Editing a nanobody against a SprT-like protein

The nanobody covers a mostly helical surface, bordered by loops, on a SprT-like domain-containing protein from Verrucomicrobiota. Leucines lie among polar and charged side chains on this face. All structures and binding effects described here are computed, and none is measured.

Target sequence: MEEERDLFGEKIGPADTPSDPVVRTRSGKDDTLTLHAATLARQINLETLATAVTVSWNPRMRSAAGRAFLKDSRIELNPRLQDLPEEQRADELRRTLLHELAHLVAFERSGQRRIPPHGAEWRQACRDLGIPDEDRCHDLDFQSRRLARKYAYHCPHCRAVIQRVRRLKRRVACYPCCRAHAGGRFDARFQLVERRLG

Starting nanobody: EVQLVESGGGLVQAGGSLRLFCAASGFTLPLYDTAWLRQAPGKRREWVALIEILGDTNYADSVKDRFTISRDNAKNTVSLQMNSLKPEDTAIYFCARIGRGRYDLWGQGTQVTVSS

Co-folded model of the target and the binder:
Amino acid sequence: MEEERDLFGEKIGPADTPSDPVVRTRSGKDDTLTLHAATLARQINLETLATAVTVSWNPRMRSAAGRAFLKDSRIELNPRLQDLPEEQRADELRRTLLHELAHLVAFERSGQRRIPPHGAEWRQACRDLGIPDEDRCHDLDFQSRRLARKYAYHCPHCRAVIQRVRRLKRRVACYPCCRAHAGGRFDARFQLVERRLG
Amino acid sequence: EVQLVESGGGLVQAGGSLRLFCAASGFTLPLYDTAWLRQAPGKRREWVALIEILGDTNYADSVKDRFTISRDNAKNTVSLQMNSLKPEDTAIYFCARIGRGRYDLWGQGTQVTVSS
């Protein structure tokens, strides 16, 4: 018999216990993302770019998820990426970071000349950076993505809520409630209830 | 070829320490949320620790304050430092990548045995 999976698609789920919230900056340089970008550039033998690249949060961004500043070797990201639902946040951060880094890579390889922004050079940079699905490299529009949140899932017991862009493909139960009241096994009392968002 | 390989398991006395490593090939592991899970004999696989792309970490209650997840971008690895080990920590430990809201890549696991 097929068992239902948790929010991560695994039958055995994590404990829901972060101790203190980490206050994450929404403005200025992000050392973690800068390290990611530098490491990636170094892995494809672009040492000058690896040394120069920075990634920063820009809270004044409106709809764009990110932007590359070619001459500065700088990437700016929209801090609303941090507000995305947990199950898509990492994917969208990775996609946006790699999209913008690909612009810096293409610019560096072209001898810092003007090139089409999403042309052959950019597409090659995406491949070299390990983006296997090209359709995920197009721009994220936060106004469009905000309006595209179509589903909320809530636990009828603890009232936790998760919002998603796409419908869950399988029945999923609230892991904290299953852990507390059903030995960590799927229990229909805690099955997340779908609500379409207008 | 995309894969994860765990190492660092072994036999240790209760109260001791071990450090597990998860090495990735074919992709850049720190760009994904990555988890450690474990499975004791006769029991279901359970989540142990998570490190997110932005560096935030989360732990199961049973290991909180004893285990530490971390990563090394240059080596393309995630590690799990396990201190104050107990016999109930005995399990096969798995590293898993999280993509599209699910565990989409698994290692083969490494055995940790804690003797009393």

Residues are numbered sequentially along each chain, not by an antibody scheme. At the start, the binder's CDR1 loop lies against target H36, L40, R94 and L98. CDR2 reaches from target R24 to L93 and R94, while CDR3 meets target F8 and D91.

The first variant carries Y103→D in CDR3, and its predicted affinity is far lower than that of the starting design. The tyrosine rests against target F8, whereas the aspartate variant cannot be placed reliably on the target. Trading an aromatic contact for a short, charged side chain is a plausible cause. The starting sequence remains the working design.

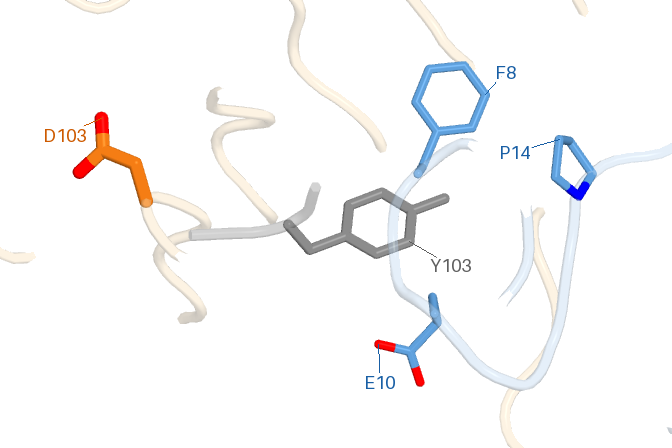
Y103→D overlaid on the earlier pose near target F8, E10 and P14, with the old side chain gray, the new one orange and target residues blue. Only one of the repeated predictions is pictured each time, with dashes for its possible hydrogen bonds; the text follows the consensus of the predictions, so the two can differ.

N58→W in CDR2 together with G101→V in CDR3 gives much lower predicted affinity and is dropped. Binder N58 only grazes target P18, and G101 grazes target L7 and E87. The variant has no dependable pose. Both edits add bulk that may not fit, but their effects cannot be separated.

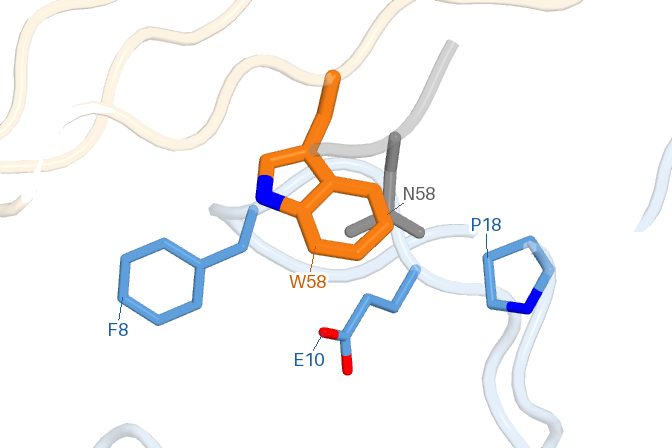
N58→W with target F8, E10 and P18.

With L31→E in CDR1, predicted affinity is far lower. The leucine nestles among target H36, L40, R94 and L98, and its backbone hydrogen-bonds to R94. No convincing arrangement emerges for glutamate, probably because a charge is costly to bury beside the target's leucines. L31 stays.

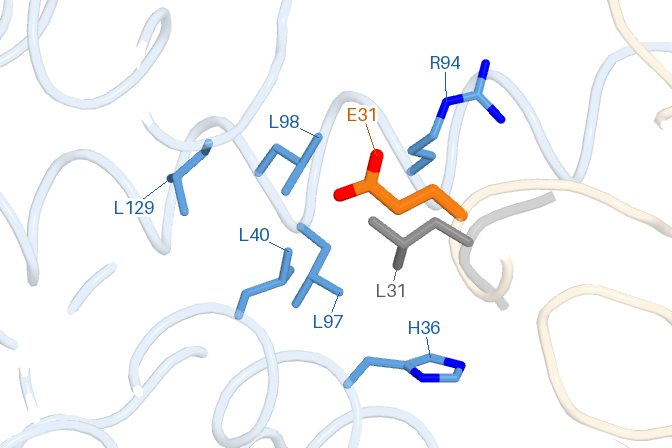
L31→E overlaid on the earlier pose, with target H36, L40, R94 and L98.

Y32→W, also in CDR1, gives higher predicted affinity and enters the working design. Both rings lie against target R94, and the binder shifts its position. The broader indole may cover the arginine better, although the contact partner is unchanged.

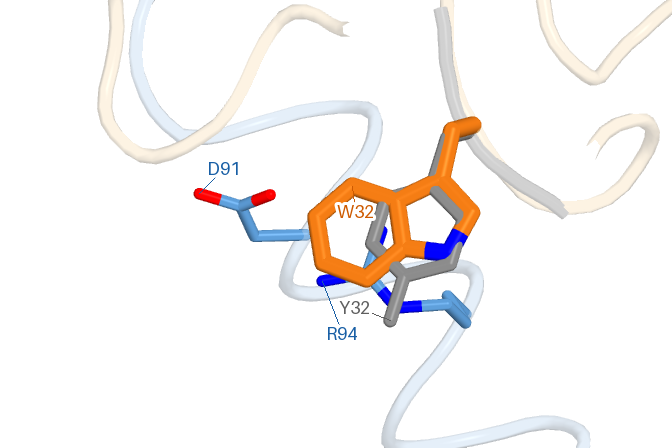
Y32→W with target D91 and R94.

For I53→N in CDR2, predicted affinity is much lower. Isoleucine presses against target A90, L93 and R94 while its backbone hydrogen-bonds to target H36. The asparagine variant has no trustworthy placement, suggesting that a polar amide is a poor substitute for hydrocarbon against this helix. The working design keeps I53.

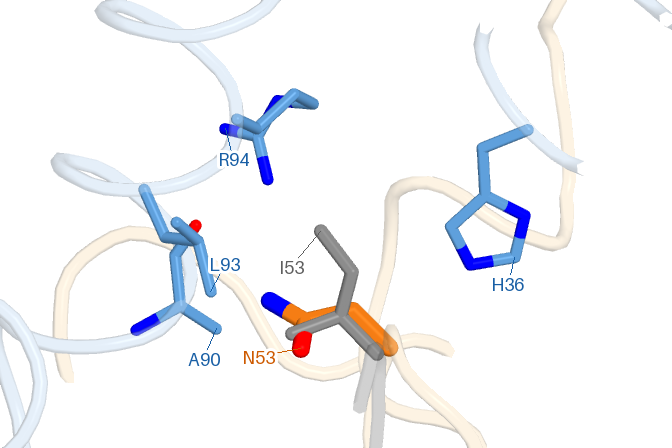
I53→N overlaid on the earlier pose, with target H36, A90, L93 and R94.

The CDR2 edit G55→T leaves predicted affinity far lower and is set aside. Glycine has no consistent target contact. Threonine brushes target T32, but the binder moves and its framework residue N73 loses contact with target L35. The loop may need glycine's small size or backbone freedom.

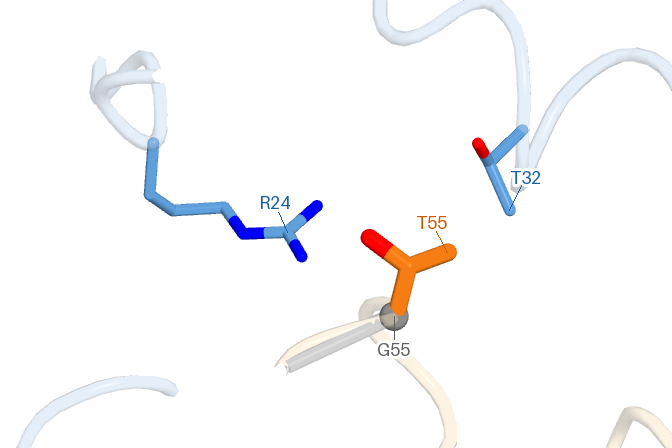
G55→T with target R24 and T32, the earlier binder overlaid on the new pose.

The next variant pairs P30→F in CDR1 with G99→R in CDR3, and predicted affinity is higher. Proline only skims target H36, while phenylalanine lies across H36, T39 and L40. Position 99 makes marginal contact with target D91 before and after. As the pose adjusts, binder W47 and N58 gain packing against target T17 and S19 respectively, and binder L31 leaves target H36. The new ring looks the likelier contributor, but neither edit is tested alone. Both are carried forward.

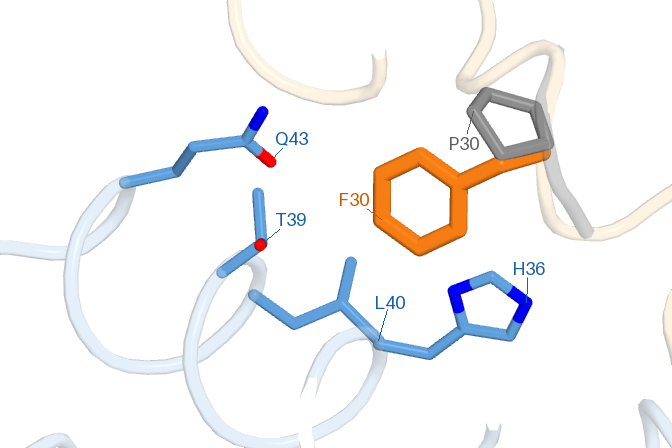
P30→F with target H36, T39, L40 and Q43, the earlier binder overlaid on the new pose.

F30→S makes predicted affinity much lower. Serine hydrogen-bonds to target H36 through both backbone and side chain, but gives up the ring's packing. In the altered pose, binder L31 returns to target H36, while binder L54, N58 and R71 lose their respective contacts with target W57, S19 and H36. The new hydrogen bonds apparently cannot replace nonpolar coverage of this helix, and F30 stays.

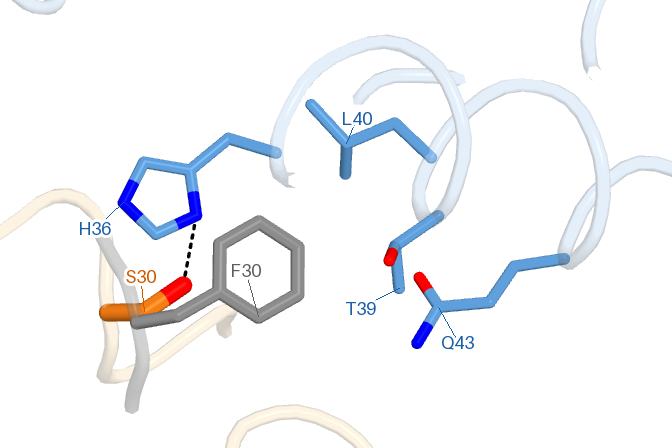
F30→S with target H36, T39, L40 and Q43.

When F30→K is combined with G101→F, predicted affinity is far lower, and neither is kept. Lysine replaces the ring on target H36, T39 and L40 with a flexible, charged chain. Phenylalanine adds bulk where glycine lightly touches target K11 and E87. Either could be responsible, and the variant's pose is too uncertain to interpret.

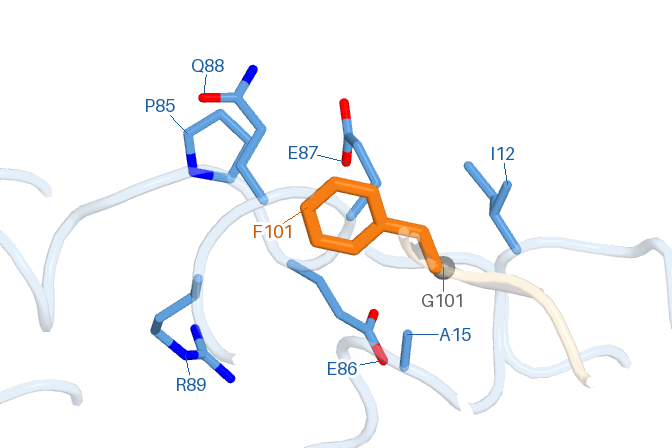
G101→F overlaid on the earlier pose, with target I12, A15 and P85 through R89.

F30→L with the CDR2 edit L50→P also has much lower predicted affinity and is discarded. The pose changes, yet leucine at 30 still covers target H36, T39 and L40. Position 50 loses only a glancing contact with target P14. These contacts do not explain so large a drop. Proline may distort the strand leading into CDR2, or leucine may fill the ring's place less well.

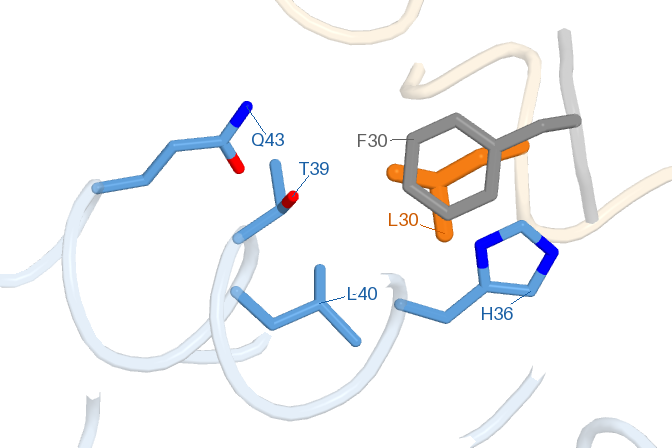
F30→L with target H36, T39, L40 and Q43.

L50→Q plus R100→Y in CDR3 leaves predicted affinity about the same. Position 50 trades a faint contact with target P14 for faint ones with Y175 and R179. Tyrosine retains the backbone hydrogen bond to target D91, packs against Q88 and D91, and hydrogen-bonds to E92. Binder G101 also gains a backbone hydrogen bond to target E87. However, the shifted pose puts binder R44 and R99 near the like charges of target R185 and R94, and packing on target T17, S19 and W57 is lost. Gains and losses may cancel, and the working design is unchanged.

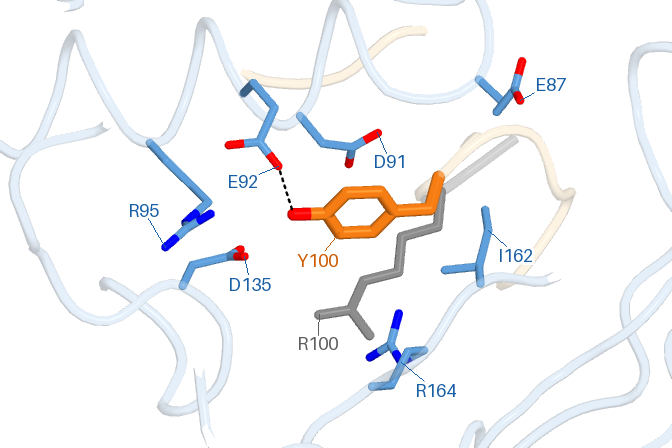
R100→Y with target E87, D91, E92 and R95, the earlier binder overlaid on the new pose.

After T28→N in CDR1, predicted affinity is higher. In the working design, threonine scarcely reaches target L40 and Q43, whereas asparagine hydrogen-bonds to Q43. The binder resettles, with its F30 backbone gaining a hydrogen bond to target H36 as its R71 loses one, and its N58 leaves target S19. Pairing with the glutamine's amide may help seat CDR1. N28 joins the working design.

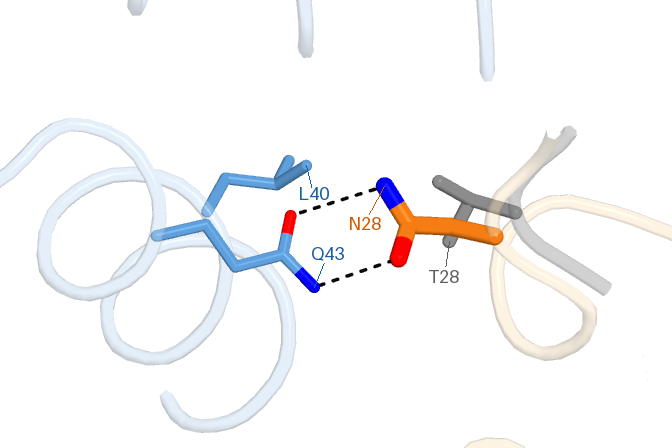
T28→N with target L40 and Q43.

A variant with N28→Q and G55→H has far lower predicted affinity and is not retained. Glutamine preserves the hydrogen bond to target Q43, histidine leans on target T32 where glycine only brushed it, and binder R45 gains contact with target F8. Nothing in these contacts accounts for the loss. A need for glycine at 55 would fit both this result and G55→T, though the longer side chain at 28 may also matter.

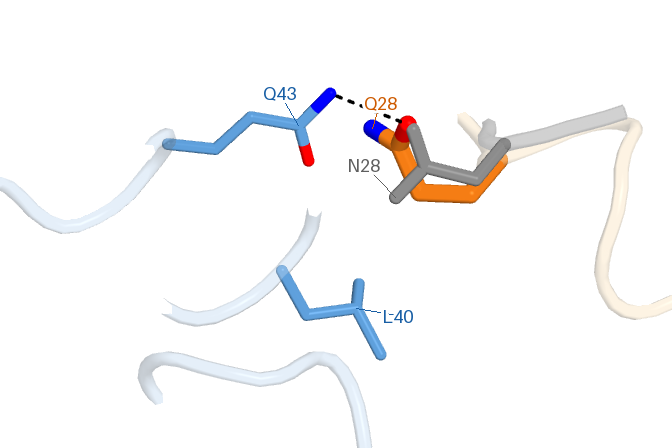
N28→Q with target L40 and Q43.

Combining L54→I in CDR2 with I98→F in CDR3 brings little change in predicted affinity. Leucine contacts target R24, L33, W57 and L93, while isoleucine keeps W57 and L93 and adds Q82. Phenylalanine reaches target P14, where I98 had no stable partner. The binder shifts, its R44 and R99 form salt bridges with target E10 and D91, and its W47 meets target G13, but its I53 loses target L93. New peripheral contacts may offset poorer CDR2 packing. Neither edit is adopted.

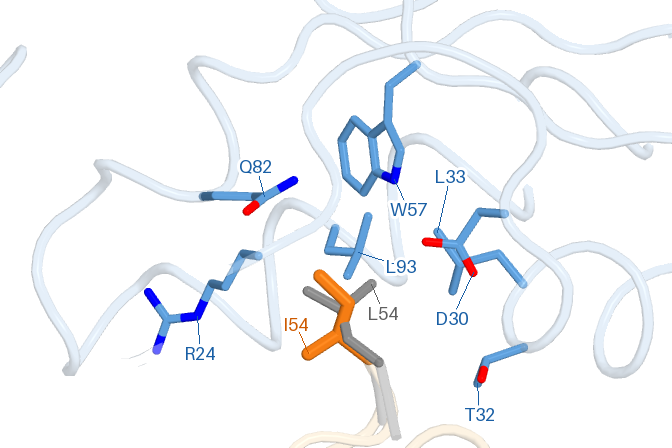
L54→I with target R24, L33, W57, Q82 and L93.

With Y59→E in CDR2, predicted affinity is essentially unchanged. Tyrosine just grazes target P18, and glutamate has no lasting contact. Elsewhere, binder R45 picks up target I12. Position 59 seems to contribute little, and the working design keeps tyrosine.

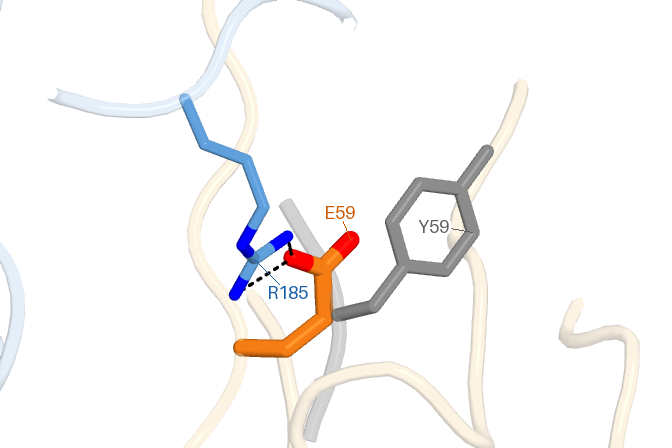
Y59→E with target R185.

R102→V in CDR3 yields similar predicted affinity and is not carried forward. Arginine lies against target K11, while valine, in a shifted pose, lies against the neighbouring I12. One contact on this target loop appears to substitute for the other.

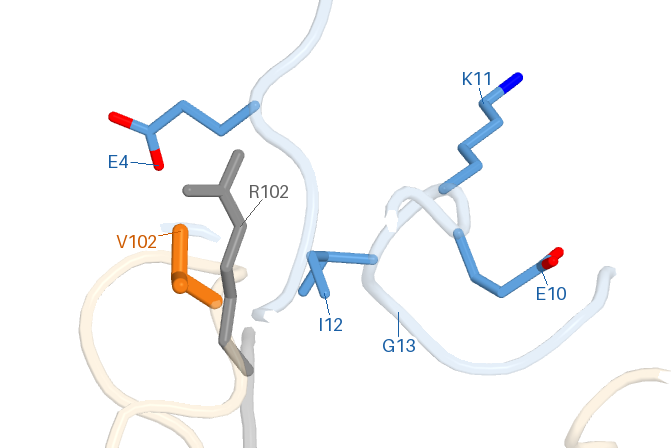
R102→V with target E10, K11, I12 and G13.

The best design overall carries T28→N, P30→F, Y32→W and G99→R. Its predicted affinity is far higher than that of the start, and its interface is modelled with confidence.

Final nanobody: EVQLVESGGGLVQAGGSLRLFCAASGFNLFLWDTAWLRQAPGKRREWVALIEILGDTNYADSVKDRFTISRDNAKNTVSLQMNSLKPEDTAIYFCARIRRGRYDLWGQGTQVTVSS

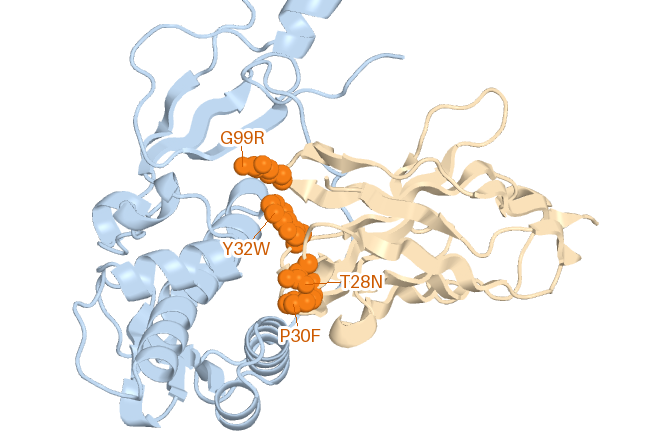
The final complex, with the target pale blue, the binder pale orange and side chains that differ from the start as orange spheres.

The predictions favor a binder that covers this target's helices with nonpolar side chains and places polar partners around them. In CDR1, that means asparagine at 28 for target Q43, phenylalanine at 30 across target H36, T39 and L40, leucine at 31 against target L40, R94 and L98, and tryptophan at 32 on target R94. In CDR2, they favor isoleucine at 53 against target A90, L93 and R94, an aliphatic residue at 54 near target W57 and L93, and glycine at 55.

The final model also has salt bridges from binder E52 and D56 to target R89 and R24, and a hydrogen bond from binder N73 to target H36, though no edit tests these positions. The backbone at binder position 100 hydrogen-bonds to target D91 with either arginine or tyrosine.

The predictions argue against serine at 30, a negative charge at 31 or 103, a polar amide at 53 and added bulk at 55. Proline at 50 and larger residues at 58 or 101 are suspect, but appear only in paired edits. Positions 59 and 102 tolerate the changes tried, and extra contacts at the rim do not necessarily bring higher predicted affinity.